Substitutions in a minibinder against the Methylosinus head-to-tail stopper

Target, the head-to-tail stopper from Methylosinus: MFAVTTAASERATLDRVLALVGEPCRLERLLPSGETRSVDVQAAVRDYNAVEIGQSNGGLQAGFSKVIMSSTEIDAAGWPDLVTLATQTADDPRIPRRGDRFIVQGRARIVQAAWAAPRIGGELVRIEMTIK

Starting binder: QSKNKIISITEREKTKKGRNYLLQLDSPEDNPDKGYNVAIVDLESSDPFMEMMTVRADSIEEALKLAKKIASKKIDSR

The predicted pose of the binder on its target:
Amino acid sequence: MFAVTTAASERATLDRVLALVGEPCRLERLLPSGETRSVDVQAAVRDYNAVEIGQSNGGLQAGFSKVIMSSTEIDAAGWPDLVTLATQTADDPRIPRRGDRFIVQGRARIVQAAWAAPRIGGELVRIEMTIK
Amino acid sequence: QSKNKIISITEREKTKKGRNYLLQLDSPEDNPDKGYNVAIVDLESSDPFMEMMTVRADSIEEALKLAKKIASKKIDSR
Repeated sequence: MFAVTTAASERATLDRVLALVGEPCRLERLLPSGETRSVDVQAAVRDYNAVEIGQSNGGLQAGFSKVIMSSTEIDAAGWPDLVTLATQTADDPRIPRRGDRFIVQGRARIVQAAWAAPRIGGELVRIEMTIK
Repeated sequence: QSKNKIISITEREKTKKGRNYLLQLDSPEDNPDKGYNVAIVDLESSDPFMEMMTVRADSIEEALKLAKKIASKKIDSR
């Protein structure tokens, strides 16, 4: 028995879970201008184990981690750029991308892939990524 | 000054096969739509499984019962 809810209410629930099982991290992007833009986020981070890596058929490697976060801190900061959604390309710049940096437990990791999972009412709520 | 309050329930539970998970259930205090936001976190997987859903039920107790049934099925099938 399921019902559709708003993106705002789902984001609030996700943020509450991230407060319980997540940790403070920082997401950084080098802009074309040469400026680095960063945002502090709360994210759930868990390392892949050897079984999962073996079952990935080459998609994951030792030392990779899965990250779950929400759009809350990204939107509040205007990360990575102040450009409005009306001028954004088909690629949403708020979604991390290969080469972005993700600092967790004081160590800089590199984003390998990231995606919105899934949008609610067209709004970004949950972001997942693989970092190395 | 009054605010809409959210009833937030966090439970650490086990599936039928004994796997540990965290269940989060959120409800507005005044909930005429009978919709409950639920998140399920598999605490024993290195893949951070976070299933997000809305359940509809006549009470918080019924929503929790349904959410736990869903959680057990989903986690034990992994």

All structures were computed rather than measured, as was each verdict on whether a substitution strengthened, weakened or maintained binding.

1. The first step combined I6L and M50E in the binder. Loop residue I6 grazed target R16, while M50, on strand 4, lay against target L14, V17 and I68 and hydrogen-bonded through its backbone to R126. The predicted effect was strongly negative, and the variant could not be placed reliably. A charge among hydrophobic residues was a plausible cause, although neither substitution was tested alone.

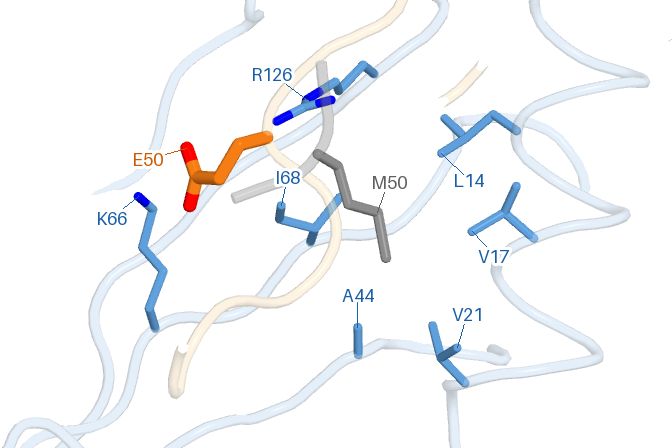
M50E overlaid on the earlier pose, with the old side chain gray, the new one orange and target residues, including L14, V17, I68 and R126, blue. The close-ups each come from a single predicted structure, whose polar contacts are dashed; only those that persist from model to model count as bonds in the text.

2. I9M changed a strand 1 residue of the binder that had no stable contact with the target. It was predicted to be harmless but no improvement, so the starting design remained the incumbent. Methionine found no partner either, which probably explained the tolerance.

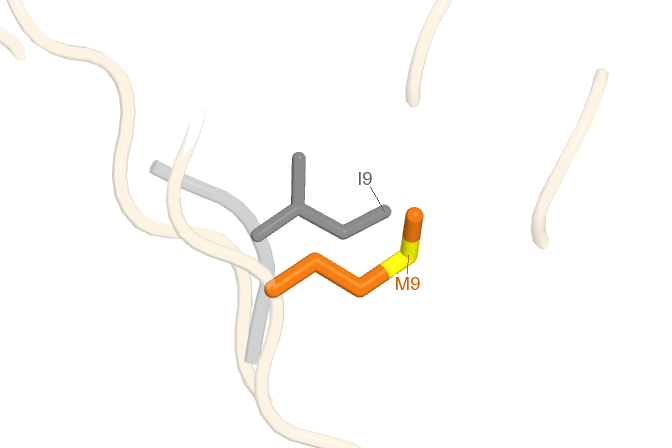
I9M, with no target residue near enough to draw.

3. M50I and V55I were made together on binder strand 4, where M50 touched target L14, V17 and I68 and V55 had no lasting contact. The pair was predicted to be helpful and became the incumbent. I50 kept target V17, I68 and the backbone bond to R126 but lost L14, while binder V41 gained packing against target V21. A branched hydrophobic residue may have suited this patch, but the two contributions could not be separated.

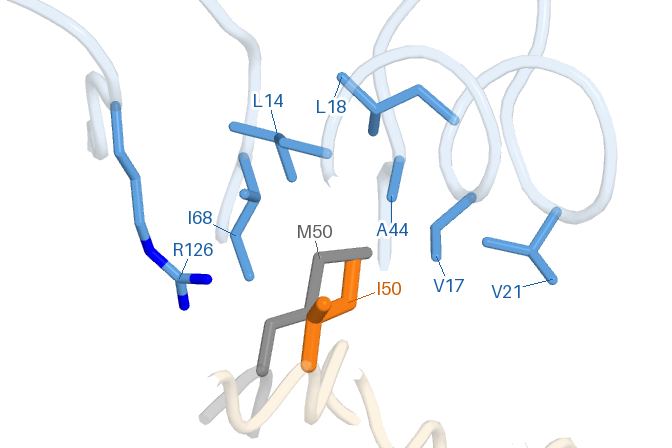
M50I beside target L14, V17, V21, I68 and R126.

4. A39M lengthened a strand 3 side chain that lightly brushed target T13 and V17. The step was predicted to be very harmful. No dependable binding arrangement emerged, suggesting too little room for methionine between the binder's sheet and the target helix.

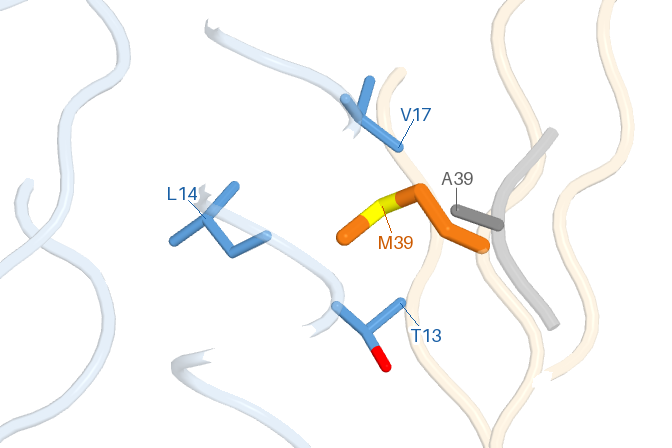
A39M with target T13, L14 and V17.

5. N31M replaced a binder loop residue that lacked a consistent target partner. The predicted effect was positive, and the substitution was carried forward. M31 also had no stable contact, but binder D47 gained a backbone hydrogen bond to target E52, and binder M52 gained packing against target E10. The benefit may therefore have been indirect.

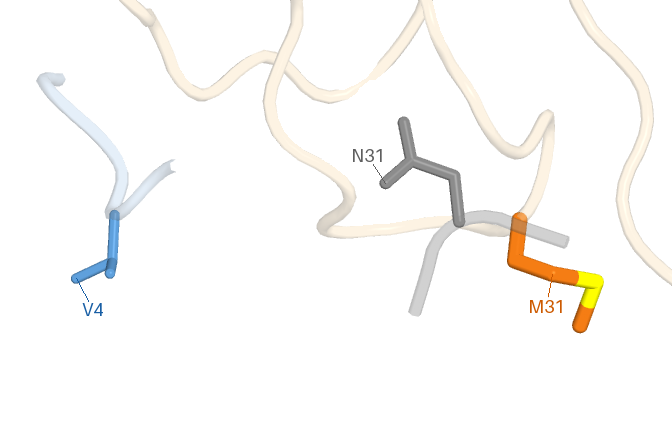
N31M near target V4.

6. This step paired I9M, away from the interface, with F49P in a binder loop, where the ring rested on target A44, R46, K66 and I68. Together they were predicted to be harmful. Proline retained only R46 and I68, and backbone bonds to target R46 and E52 disappeared, despite new packing on T5 and E52. Since I9M alone had been neutral, the smaller, stiffer proline was the likelier cause.

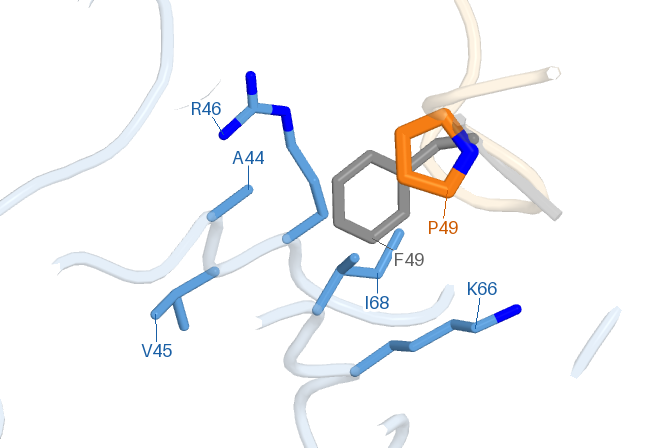
F49P with target A44, R46, K66 and I68.

7. G35T added a side chain at a binder loop position that did not engage the target. The predicted effect was neutral, and the incumbent stayed. Threonine skimmed target A3, while binder P28, M31 and I70 picked up target S9, T5 and F2, respectively. These extra contacts apparently added little.

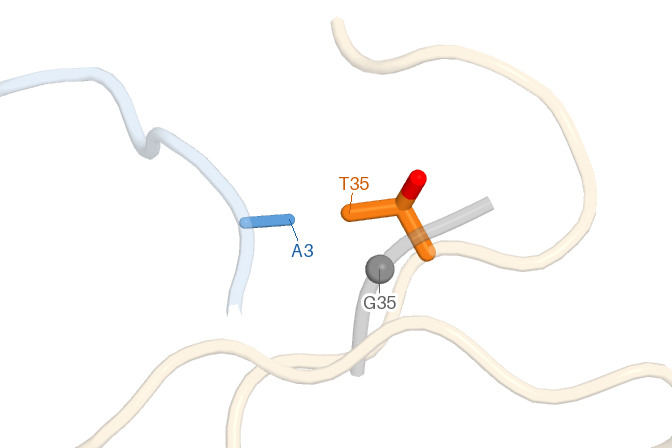
G35T near target A3.

8. I9M was next combined with M53V on strand 4. Binder I9 had no regular partner, and M53 only just reached target E10. The predicted effect was negative. Neither new residue held a contact. Elsewhere, binder A39 packed against target V17 and binder S46 bonded to the backbone of target D47, but the binder's own D47 approached target E52. Repulsion between those last two acids may have contributed, with M53V the likelier trigger given step 2.

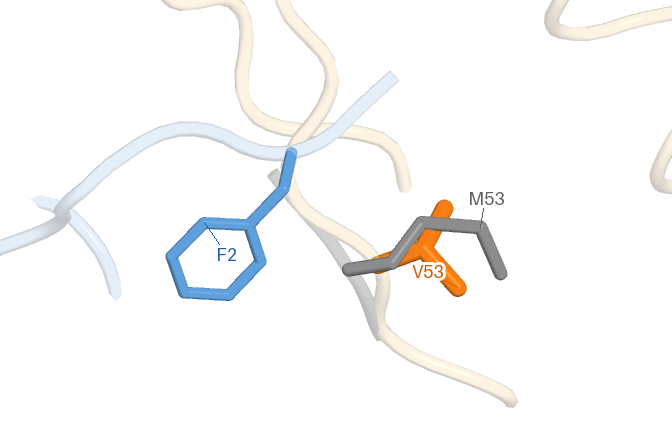
M53V near target F2.

9. F49Y added a hydroxyl to the binder ring that covered target A44, R46, K66 and I68. This was predicted to be very harmful. Tyrosine held none of those contacts, and backbone bonds to target R46 and E52 were lost, although binder L22 and P48 gained some packing. The site may have lacked room or a partner for the hydroxyl.

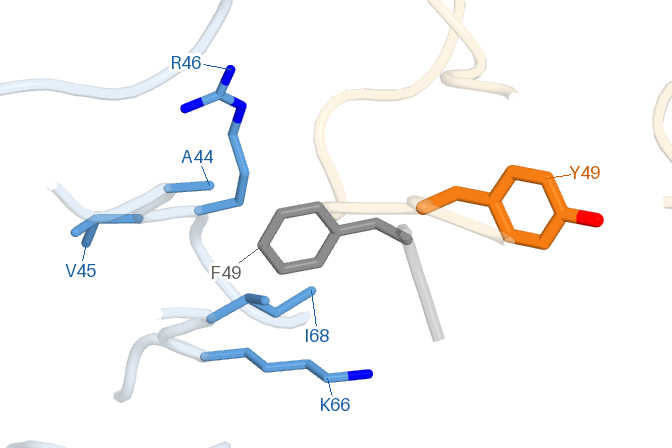
F49Y with target A44, R46, K66 and I68.

10. S72E put an acid in the binder's helix, where serine had no sustained target contact. A large negative effect was predicted. Glutamate made no contact either, yet the salt bridge from binder D47 to target K66 vanished. The contacts did not reveal how the two changes were linked.

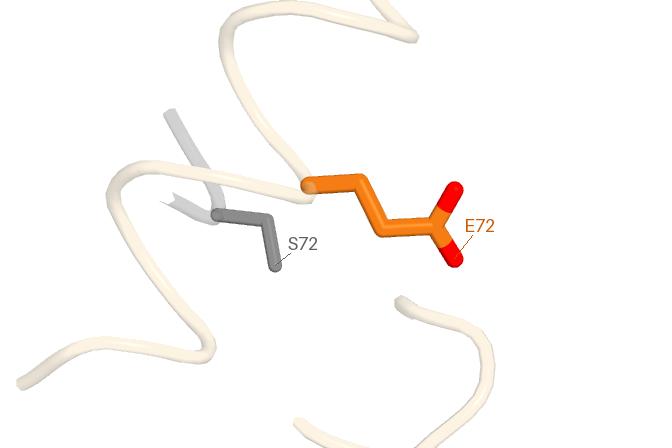
S72E, with no target residue within drawing range.

11. T54W enlarged a strand 4 residue that, in the incumbent, sat against target A3 and T5. It was predicted to be harmful. Tryptophan kept only T5, perhaps because its bulky ring fitted poorly beside the target's N-terminal segment.

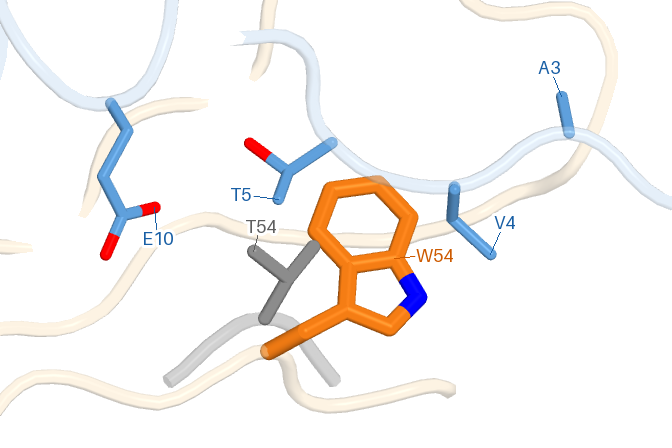
T54W with target A3, V4, T5 and E10.

12. M52W altered the strand 4 methionine nestled against target E10, T13 and L14. The predicted effect was sharply negative. The binder had no credible placement, probably because a rigid indole could not occupy space suited to a slender, flexible chain.

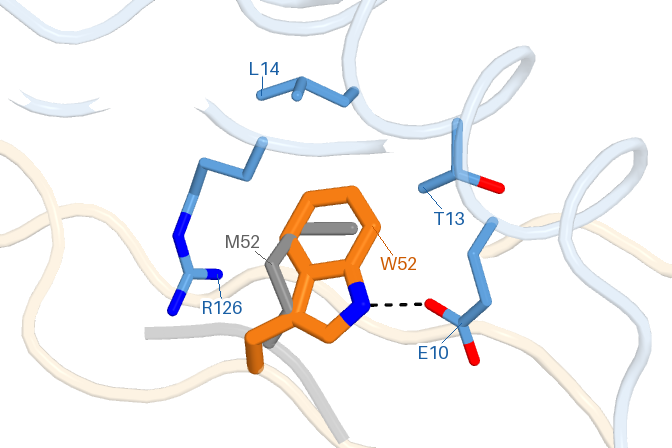
M52W with target E10, T13, L14 and R126.

13. D47E extended the binder loop acid that formed a salt bridge with target K66, bonded through its backbone to E52 and lay near E128. The extra methylene was predicted to be very harmful. Glutamate lost both bonds and sat close to the like charge of target E52. New contacts elsewhere came with the loss of hydrogen bonds to target T5 and R46. The longer side chain seemed to misplace the charge.

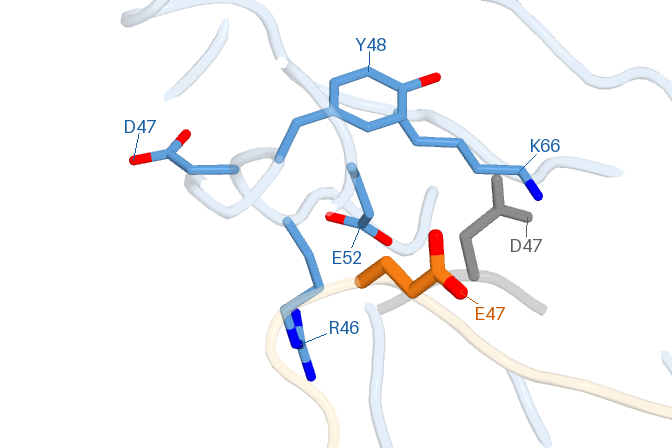
D47E, with the earlier binder overlaid on the new pose, near target R46, Y48, E52 and K66.

14. S46A and D47W changed adjacent binder residues. S46 touched target R46 and Y48 and bonded to E52 through both side chain and backbone, while D47 held target K66 and E52. The pair was predicted to be harmless, though it was not adopted. Alanine lost only the side-chain bond. Tryptophan kept its backbone bond and spread across target Y48, E52, Q55, S56 and L60, packing that may have offset the missing polar interactions.

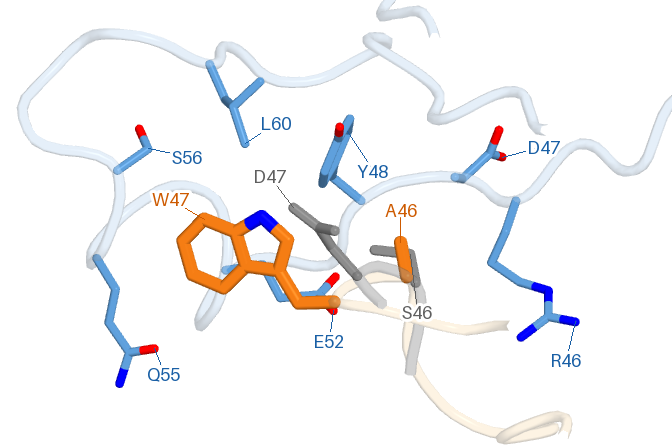
S46A and D47W with target R46, Y48, E52, Q55, S56 and L60.

15. S45T added a methyl group to a binder loop residue whose backbone bonded to target R46. The predicted effect was large and negative. The binder shifted, bringing its L22 onto target L20 but losing that bond and others to target R46 and T5. Threonine's branching may have disfavored the loop's conformation.

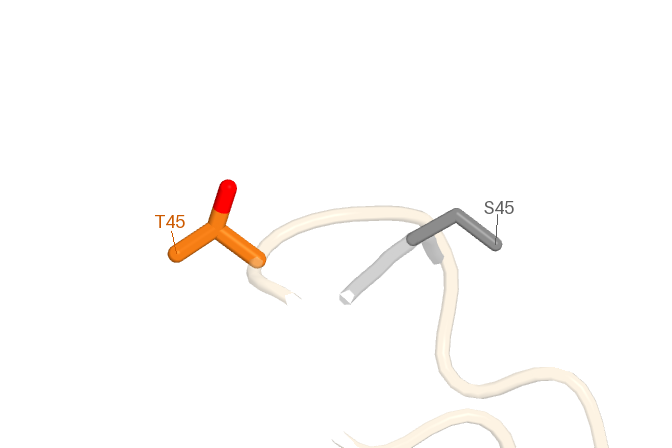
S45T, with the earlier binder overlaid on the new pose and no target residue near enough to draw.

16. D26Q removed the charge from a strand 2 residue that packed against and hydrogen-bonded to target T13 and formed a salt bridge with R16. It was predicted to be very harmful. No reliable complex was obtained, suggesting that the short acid helped anchor the sheet to the target helix.

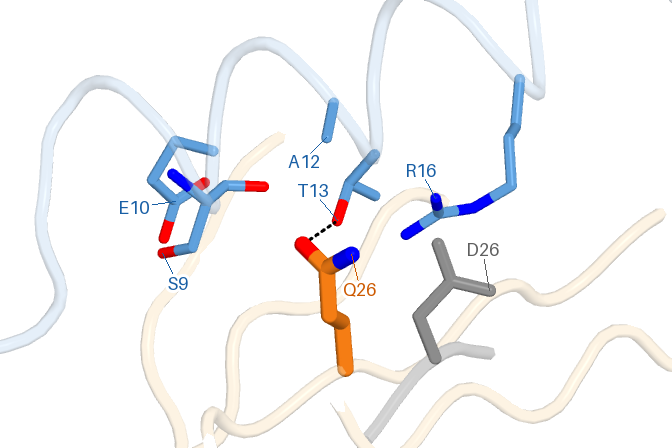
D26Q with target S9, E10, T13 and R16.

The best design was the incumbent from step 5, carrying N31M, M50I and V55I. Its interface was modelled confidently, and its predicted binding was far better than that of the start.

Final binder: QSKNKIISITEREKTKKGRNYLLQLDSPEDMPDKGYNVAIVDLESSDPFIEMMTIRADSIEEALKLAKKIASKKIDSR

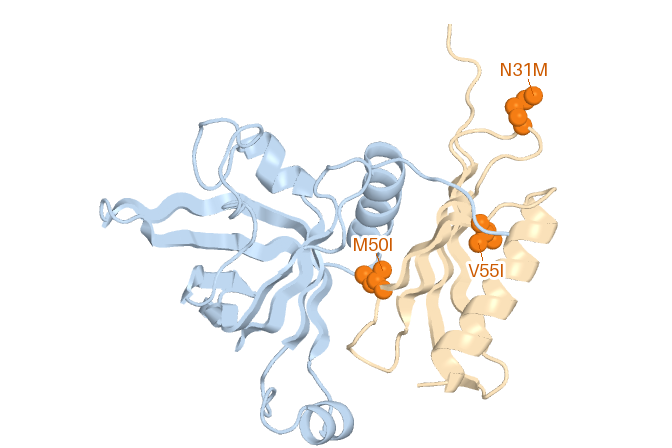
The final complex, with the target pale blue, the binder pale orange and the side chains changed by N31M, M50I and V55I as orange spheres.

Along the target helix, the predictions favored a short acid at binder position 26 for target T13 and R16, a small residue at 39 and a flexible hydrophobic one at 52. They also favored an aliphatic residue at 50 against target V17 and I68, a compact one at 54, and methionine at 31 despite its lack of a stable contact.

In the binder loop, they favored serine at 45, phenylalanine at 49 and aspartate at 47 facing target K66, with tryptophan at 47 tolerated alongside alanine at 46. The changes to avoid were added bulk at 39, 52 or 54, glutamate at 47, 72 and probably 50, and even small substitutions that disturbed the backbone hydrogen bonds to target R46 and E52.